Researcher: The target is a thioesterase from an Oceanospirillaceae bacterium: MISLEQLKKDYVDVIPVVVKWGEMDAFQHVNNTVYIRYIEDGRLGIFERLGMAEDLRATNKGPIFASITCDYLAPVTYPDTVWVASNIQQTSDKKITLEQVIYSEKLGKLAAKATSLCIYYDYQALRSCEITKNISQALDELNS

The starting nanobody, numbered sequentially along its chain, is: EVQLVESGGGLVQAGGSLRLSCVASGITFGSYSMAWYRQPPGNERDWVATIYAENTAYADSVKGRFTVSRDNAKNTLYLQMNSLEPEDTATYYCWDERRRIWGQGTLVTVSS

The predicted pose of the binder on its target:
Amino acid sequence: MISLEQLKKDYVDVIPVVVKWGEMDAFQHVNNTVYIRYIEDGRLGIFERLGMAEDLRATNKGPIFASITCDYLAPVTYPDTVWVASNIQQTSDKKITLEQVIYSEKLGKLAAKATSLCIYYDYQALRSCEITKNISQALDELNS
Amino acid sequence: EVQLVESGGGLVQAGGSLRLSCVASGITFGSYSMAWYRQPPGNERDWVATIYAENTAYADSVKGRFTVSRDNAKNTLYLQMNSLEPEDTATYYCWDERRRIWGQGTLVTVSS
Repeated sequence: MISLEQLKKDYVDVIPVVVKWGEMDAFQHVNNTVYIRYIEDGRLGIFERLGMAEDLRATNKGPIFASITCDYLAPVTYPDTVWVASNIQQTSDKKITLEQVIYSEKLGKLAAKATSLCIYYDYQALRSCEITKNISQALDELNS
Repeated sequence: EVQLVESGGGLVQAGGSLRLSCVASGITFGSYSMAWYRQPPGNERDWVATIYAENTAYADSVKGRFTVSRDNAKNTLYLQMNSLEPEDTATYYCWDERRRIWGQGTLVTVSS
């Protein structure tokens, strides 16, 4: 059983997301597609922490989301706050991999686990590219 | 040089209120995660509250009593502390998650 305190120790980035009443479906649980949006919130949050938006504006290079695998472990219900915890690594010259979990405050346990792949992309040349030096350095610093 | 400077601490009787401020210099706040931590005398630094965009979250010990907010135009993070208890006595620190910068801290003492 993992606690929020332990979650903050095990993951390099942990953000809160408030569950909204309208995110529940007819079965009175948060819809599975919304879990993917919570995962996206965590991904975009850690990208902002790394300065990717600024680097994209300077270089025209940034990540494109390629794939996700998500294991749904427990139903989330309103009201709740979930915590999206992320670890992130450069896994090739072009690839970033995220390992992410959703922790439910109300349930006191993990509600989902996901792995995501992003590929670096040159928006001017319209093809994949190497991760920029600034972002590779920011990733190294985050994980050091 | 980038700095976070907390203010608003002091001595207050139990049941009272204080508002802490944390002003950033040398940087402009974005929407990224900011937090308050506190270190009771002789203890480790404990998480108090986090703000990330419009989302807020609180440690169980302060829920319903403390409110975190920010004003990006003033580069200022706030912690409104109501219904203070002696156990809230600590040095309070703001934390910029993106830049991994701590403020200098501001002491809050709650007397019974």

Modeller: Every structure and every effect on binding here is computed, not measured.

Researcher: What does E97Q, in the binder's CDR3, do?

Modeller: Predicted binding is essentially unchanged, so the starting design remains the incumbent. E97 forms a salt bridge with target R49 but also sits near the like charge of target D13. Neutral Q97 gives up the bridge and hydrogen-bonds to D13 and the backbone of target V14, while keeping the backbone hydrogen bond to R49. The gains and the loss may roughly cancel.

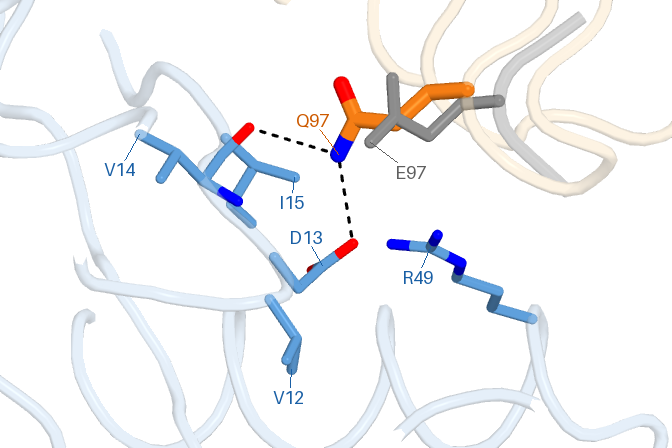
E97Q, with the old side chain in gray, the new one in orange, and target V12, D13, V14, I15 and R49 in blue. Dashes in these pictures mark polar contacts in a single prediction; the text follows the consensus of the predictions, so the two can differ.

Researcher: And T56I, in CDR2?

Modeller: The modelled interaction gets stronger, and this design becomes the incumbent. Threonine and isoleucine both only graze target V18, and elsewhere binder E97 loses its salt bridge to target R49. The contacts do not explain the improvement.

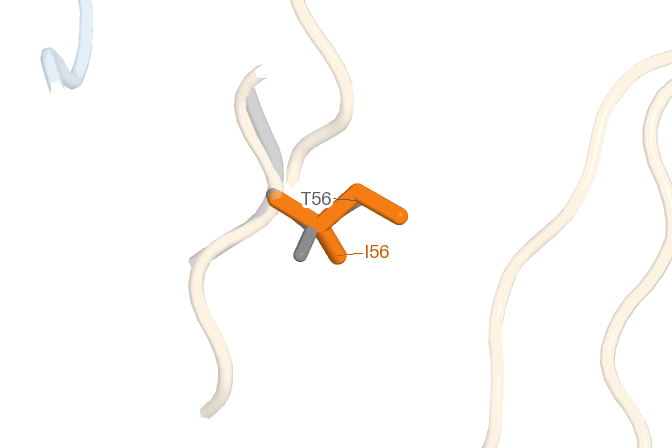
T56I, with no target residue close enough to be drawn.

Researcher: What about Y52I+I56T+E97F?

Modeller: That is predicted to destabilize the complex greatly, leaving no reliable pose from which to read new contacts. In the incumbent, binder Y52 lies against target I15, P16 and G45 and hydrogen-bonds to the backbone of D41. Isoleucine has neither its ring nor its hydroxyl. The design also reverses the helpful substitution at 56 and puts a nonpolar ring near charged target residues at 97, so the cause cannot be singled out.

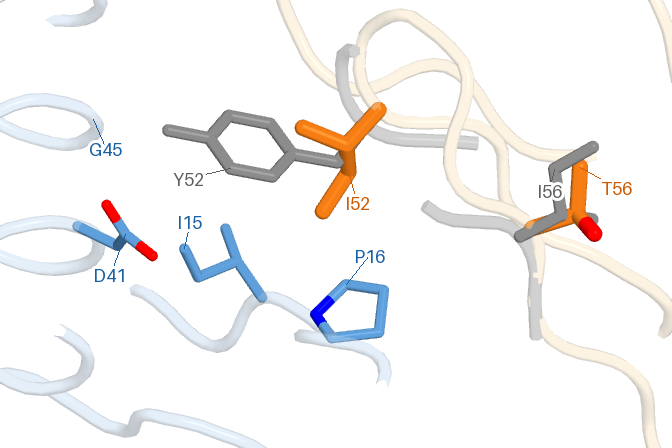
Y52I and I56T laid onto the earlier design's pose, with target I15, P16, D41 and G45.

Researcher: How does G30S+I56T+E97Y fare?

Modeller: Predicted binding is far weaker, and the nanobody has no dependable placement. Binder G30, in CDR1, only brushes target E48, I56 brushes V18, and E97 bonds to R49 through its backbone. Little direct side-chain contact is at stake, so crowding by tyrosine or an altered loop shape is possible, but neither is established.

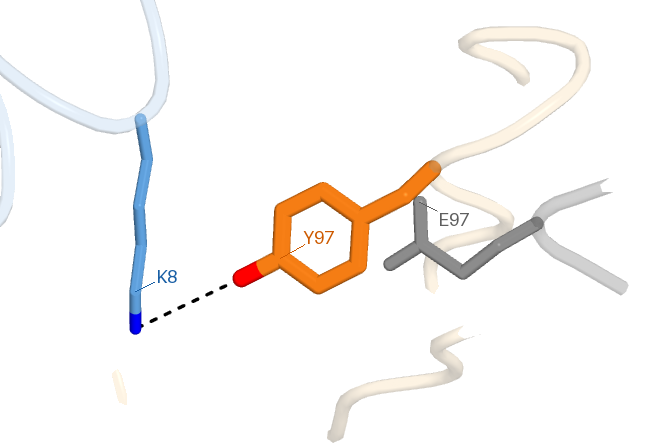
E97Y, shown with target K8.

Researcher: What happens with Y32R+E54K+R98K, all on the binder?

Modeller: The modelled interaction gets much weaker, with no trustworthy pose. Binder Y32 hydrogen-bonds to target D13 and rests against G45, E48 and R49. Binder R98 packs against R49, bonds to the backbones of E48 and R49, and forms a salt bridge with the target's E54. The binder's own E54 merely skims target K20. The new charges at 32 and 54 could be repelled by R49 and K20, and lysine lacks arginine's broad hydrogen-bonding group. Any of these might matter.

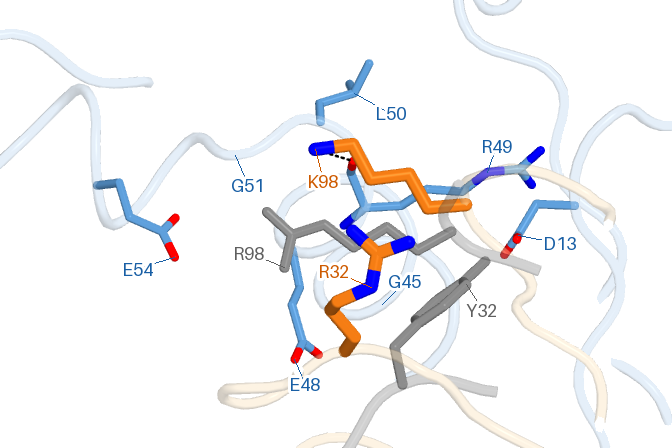
R98K and Y32R, with target D13, G45, E48, R49 and E54.

Researcher: And Y52S+E54P+R98S?

Modeller: This is predicted to destabilize the complex severely, and no convincing pose emerges. Serine is too short to reproduce either Y52's packing on target I15 and P16 or R98's reach to target E54. Proline at binder position 54 also restricts the CDR2 backbone. Their separate effects are unknown.

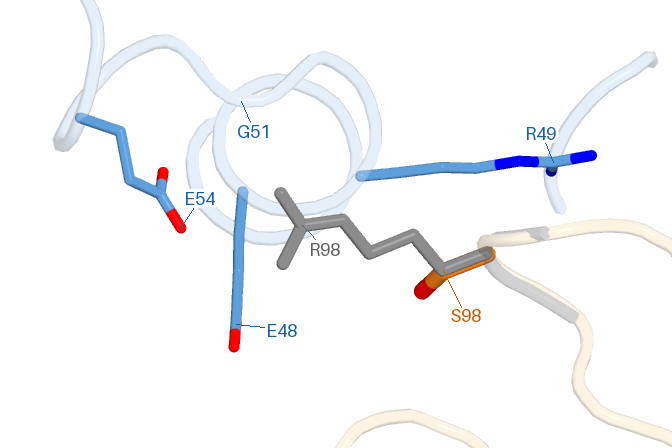
R98S laid onto the earlier design's pose, with target E48, R49, G51 and E54.

Researcher: What does Y52W do alone?

Modeller: Predicted binding is much weaker, and the pose becomes uncertain. Tryptophan is still aromatic, but it is wider and lacks tyrosine's hydroxyl. I infer that the space by target I15, P16, D41 and G45 suits tyrosine's particular shape. That fits the designs with smaller residues here too, although they carry other substitutions.

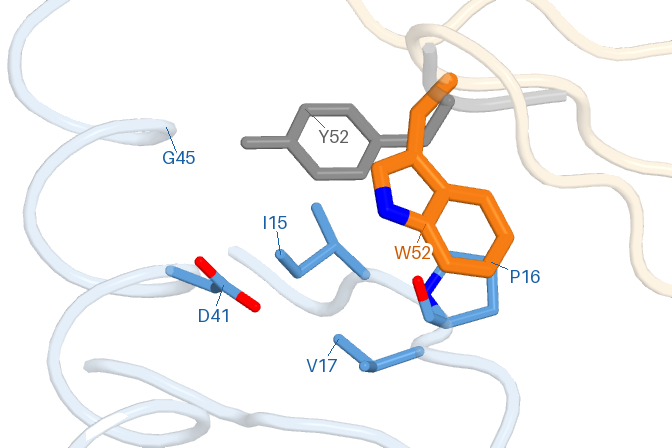
Y52W laid onto the earlier design's pose, with target I15, P16, V17, D41 and G45.

Researcher: And R98E by itself?

Modeller: The modelled interaction gets far weaker, with no settled pose. Glutamate replaces a positive side chain with a negative one beside target E48 and E54, plausibly turning attraction into repulsion. It also cannot donate arginine's side-chain hydrogen bonds to the target backbone, so charge may be only part of the reason.

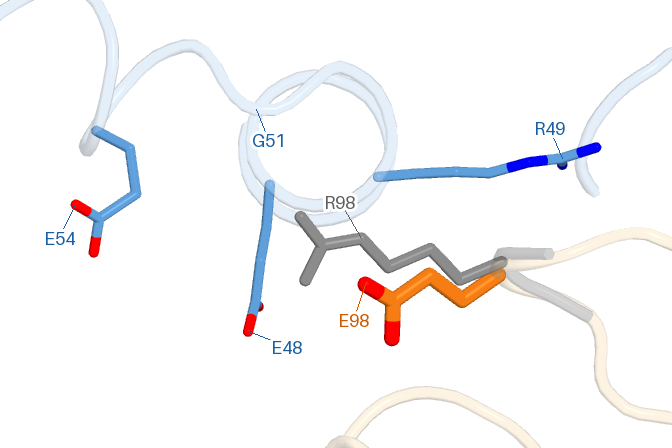
R98E, with target E48, R49, G51 and E54.

Researcher: How about S31N+Y52M+R98I?

Modeller: The combination is predicted to destabilize the complex sharply and gives no credible pose. Binder S31 hydrogen-bonds to target E48, which the longer asparagine may not do. Methionine offers no ring for target I15 and P16, and isoleucine has none of R98's polar chemistry. The loss cannot be divided among them.

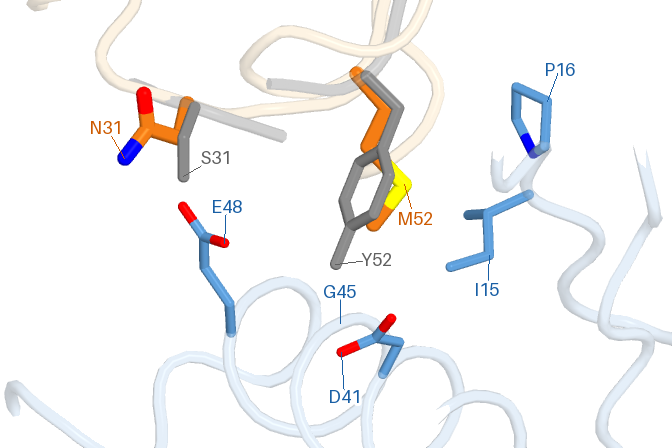
Y52M and S31N laid onto the earlier design's pose, with target I15, P16, D41, G45 and E48.

Researcher: What comes of G30R+Y52I+N55W?

Modeller: Far weaker predicted binding, without a reliable placement. Binder N55, in CDR2, nestles against target P16, V17 and V18 and hydrogen-bonds to the V18 backbone. A small amide suits an exposed strand backbone, whereas tryptophan may be too bulky. But the Y52 ring is also gone, and arginine replaces a flexible glycine near target E48, so this does not isolate position 55.

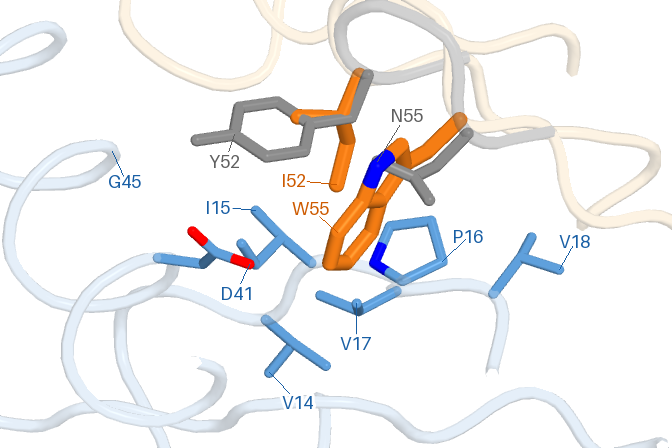
N55W and Y52I laid onto the earlier design's pose, with target I15, P16, V17, V18, D41 and G45.

Researcher: And S33V+A53K+E97Q?

Modeller: The modelled interaction gets much stronger, and this becomes the incumbent, with I56 retained. Binder S33 has no persistent target contact, whereas V33 packs against I15, a good hydrophobic match. Position 53 makes no lasting contact as alanine or lysine. Q97 adds hydrogen bonds to target D13 and the V14 backbone, and binder R98 gains a backbone hydrogen bond to R49. Meanwhile, binder S31 loses its bond to E48 and A57 its packing on P16. E97Q alone makes little difference in the starting design, so the gain probably needs something else in this combination, though valine's share is not isolated.

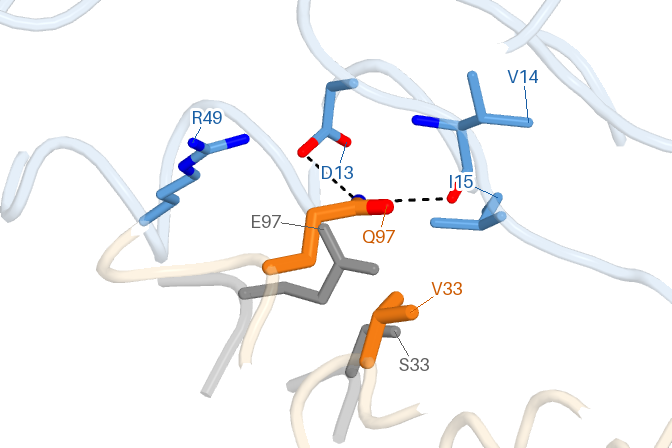
E97Q and S33V, with target D13, V14, I15 and R49.

Researcher: What does Y32L+R98P+R100Y do to that incumbent?

Modeller: It is predicted to destabilize the complex greatly. Binder L32 packs against target E48 and R49 but lacks tyrosine's contacts with D13 and G45. P98 still touches R49, but the backbone hydrogen bond is lost, consistent with proline having no amide hydrogen. R100 packs on target L142 and bonds to its backbone, despite lying near the like charge of R49. Y100 instead bonds to R49 and the V12 backbone, and binder S31 regains its bond to E48. The new contacts apparently fail to make up for the old.

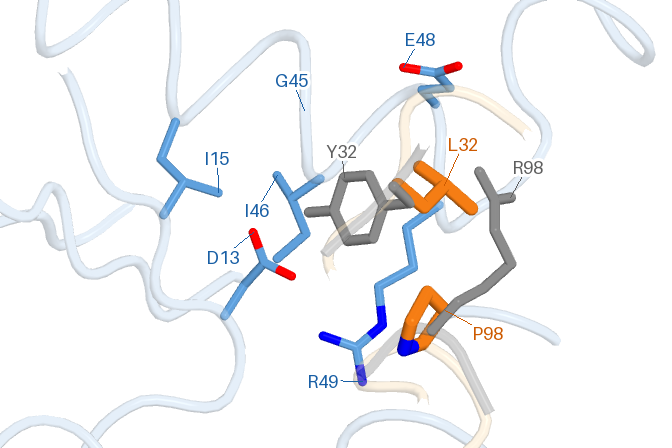
Y32L and R98P, with target D13, I15, G45, I46, E48 and R49.

Researcher: What about N55F alone?

Modeller: Predicted binding is much weaker, and no pose is well supported. Target P16, V17 and V18 are hydrophobic, but phenylalanine cannot replace asparagine's side-chain hydrogen bonding at the V18 backbone, and it needs more room. This spot seems to prefer a compact polar group.

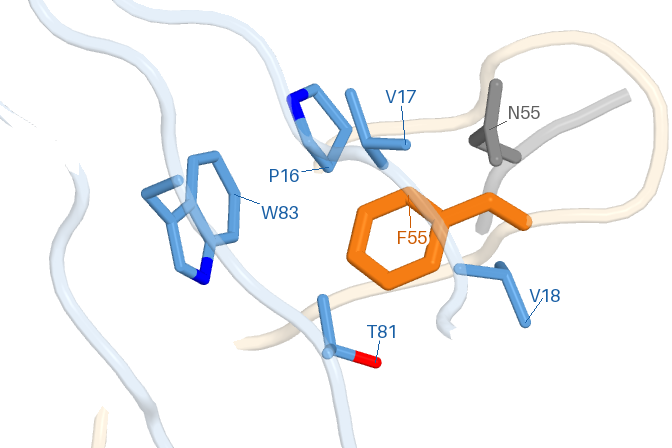
N55F, with target P16, V17, V18, T81 and W83.

Researcher: And G30R+Y52I+N55I?

Modeller: The modelled interaction gets far weaker, again without a dependable pose. Binder G30 has no lasting target contact in this incumbent, while Y52 and N55 both lie along the target strand around P16. The isoleucines remove the ring and the amide together, which fits the single substitutions at those positions, though arginine could contribute too.

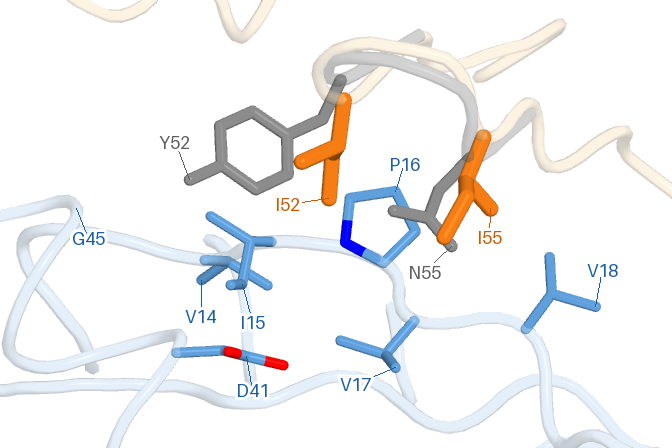
N55I and Y52I laid onto the earlier design's pose, with target I15, P16, V17, V18, D41 and G45.

Researcher: How does Y32K fare?

Modeller: Predicted binding is weaker. Binder Y32 bonds to target D13 and packs against D13, G45 and R49, but lysine holds no steady contact. Binder V33 also loses its packing on I15, and Q97 its backbone bond to R49. Target D41 picks up a hydrogen bond and packing from Y52 and a salt bridge from K53, apparently too little to compensate.

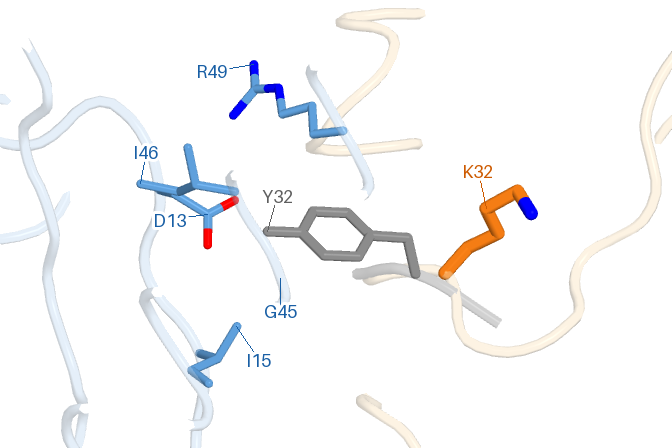
Y32K, with target D13, I15, G45, I46 and R49.

Researcher: And Y32D?

Modeller: Predicted binding stays about the same, and the incumbent stands. Aspartate also makes no persistent target contact, and binder V33 again leaves I15, while S31 regains its hydrogen bond to target E48. So neither tyrosine's contacts nor the valine packing appears indispensable. Perhaps nearby target R49 tolerates a negative charge better than a positive one, although no salt bridge to D32 shows up.

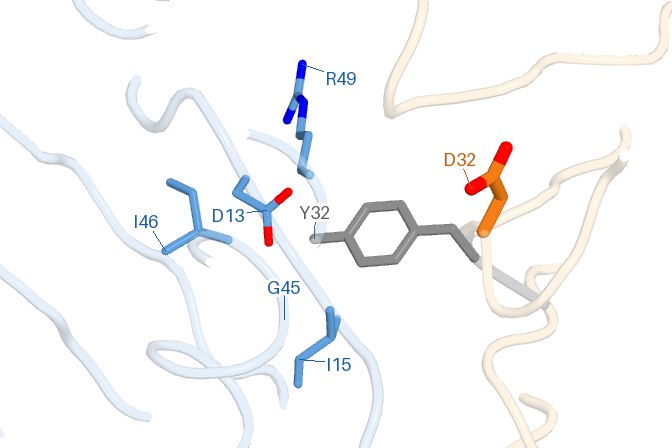
Y32D, with target D13, I15, G45, I46 and R49.

Researcher: Which design is best overall?

Modeller: The one carrying S33V+A53K+T56I+E97Q, with a confidently modelled interface and far stronger predicted binding than the start: EVQLVESGGGLVQAGGSLRLSCVASGITFGSYVMAWYRQPPGNERDWVATIYKENIAYADSVKGRFTVSRDNAKNTLYLQMNSLEPEDTATYYCWDQRRRIWGQGTLVTVSS

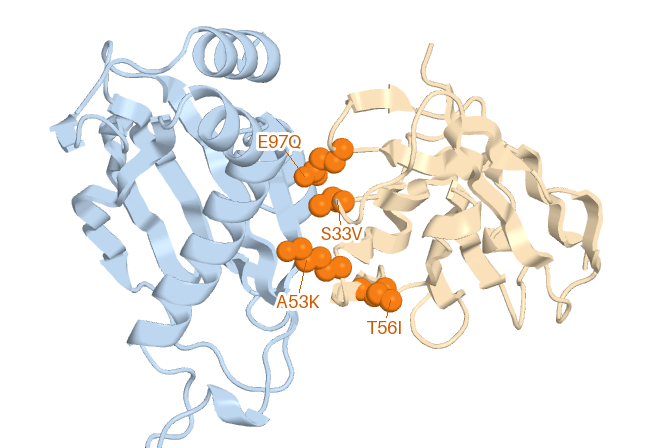
The whole final complex, with the target in pale blue, the binder in pale orange, and side chains that differ from the start as orange spheres.

Researcher: What does this target want from a binder?

Modeller: The predictions favor close contact along the target strand from D13 to V18, together with contact at R49 on the helix. Single substitutions give the clearest support for keeping binder Y52 against I15 and P16, the small amide of N55 at the V18 backbone, and R98 beside R49. They also favor isoleucine over threonine at 56, for reasons the contacts leave open.

As a group, V33, K53 and Q97 are favored, with the small hydrophobic valine against target I15 and the neutral amide bonding to D13 and V14. Binder W47 covers target L4, K8 and W83, T50 and A57 also touch W83, and R100 reaches L142, but none of these is tested alone. Position 32 accepts tyrosine or aspartate.

The predictions argue against tryptophan at 52, phenylalanine at 55, glutamate at 98 and lysine at 32. Smaller residues at 52, aromatics at 97 and proline at 98 also look unfavorable, but only in combinations.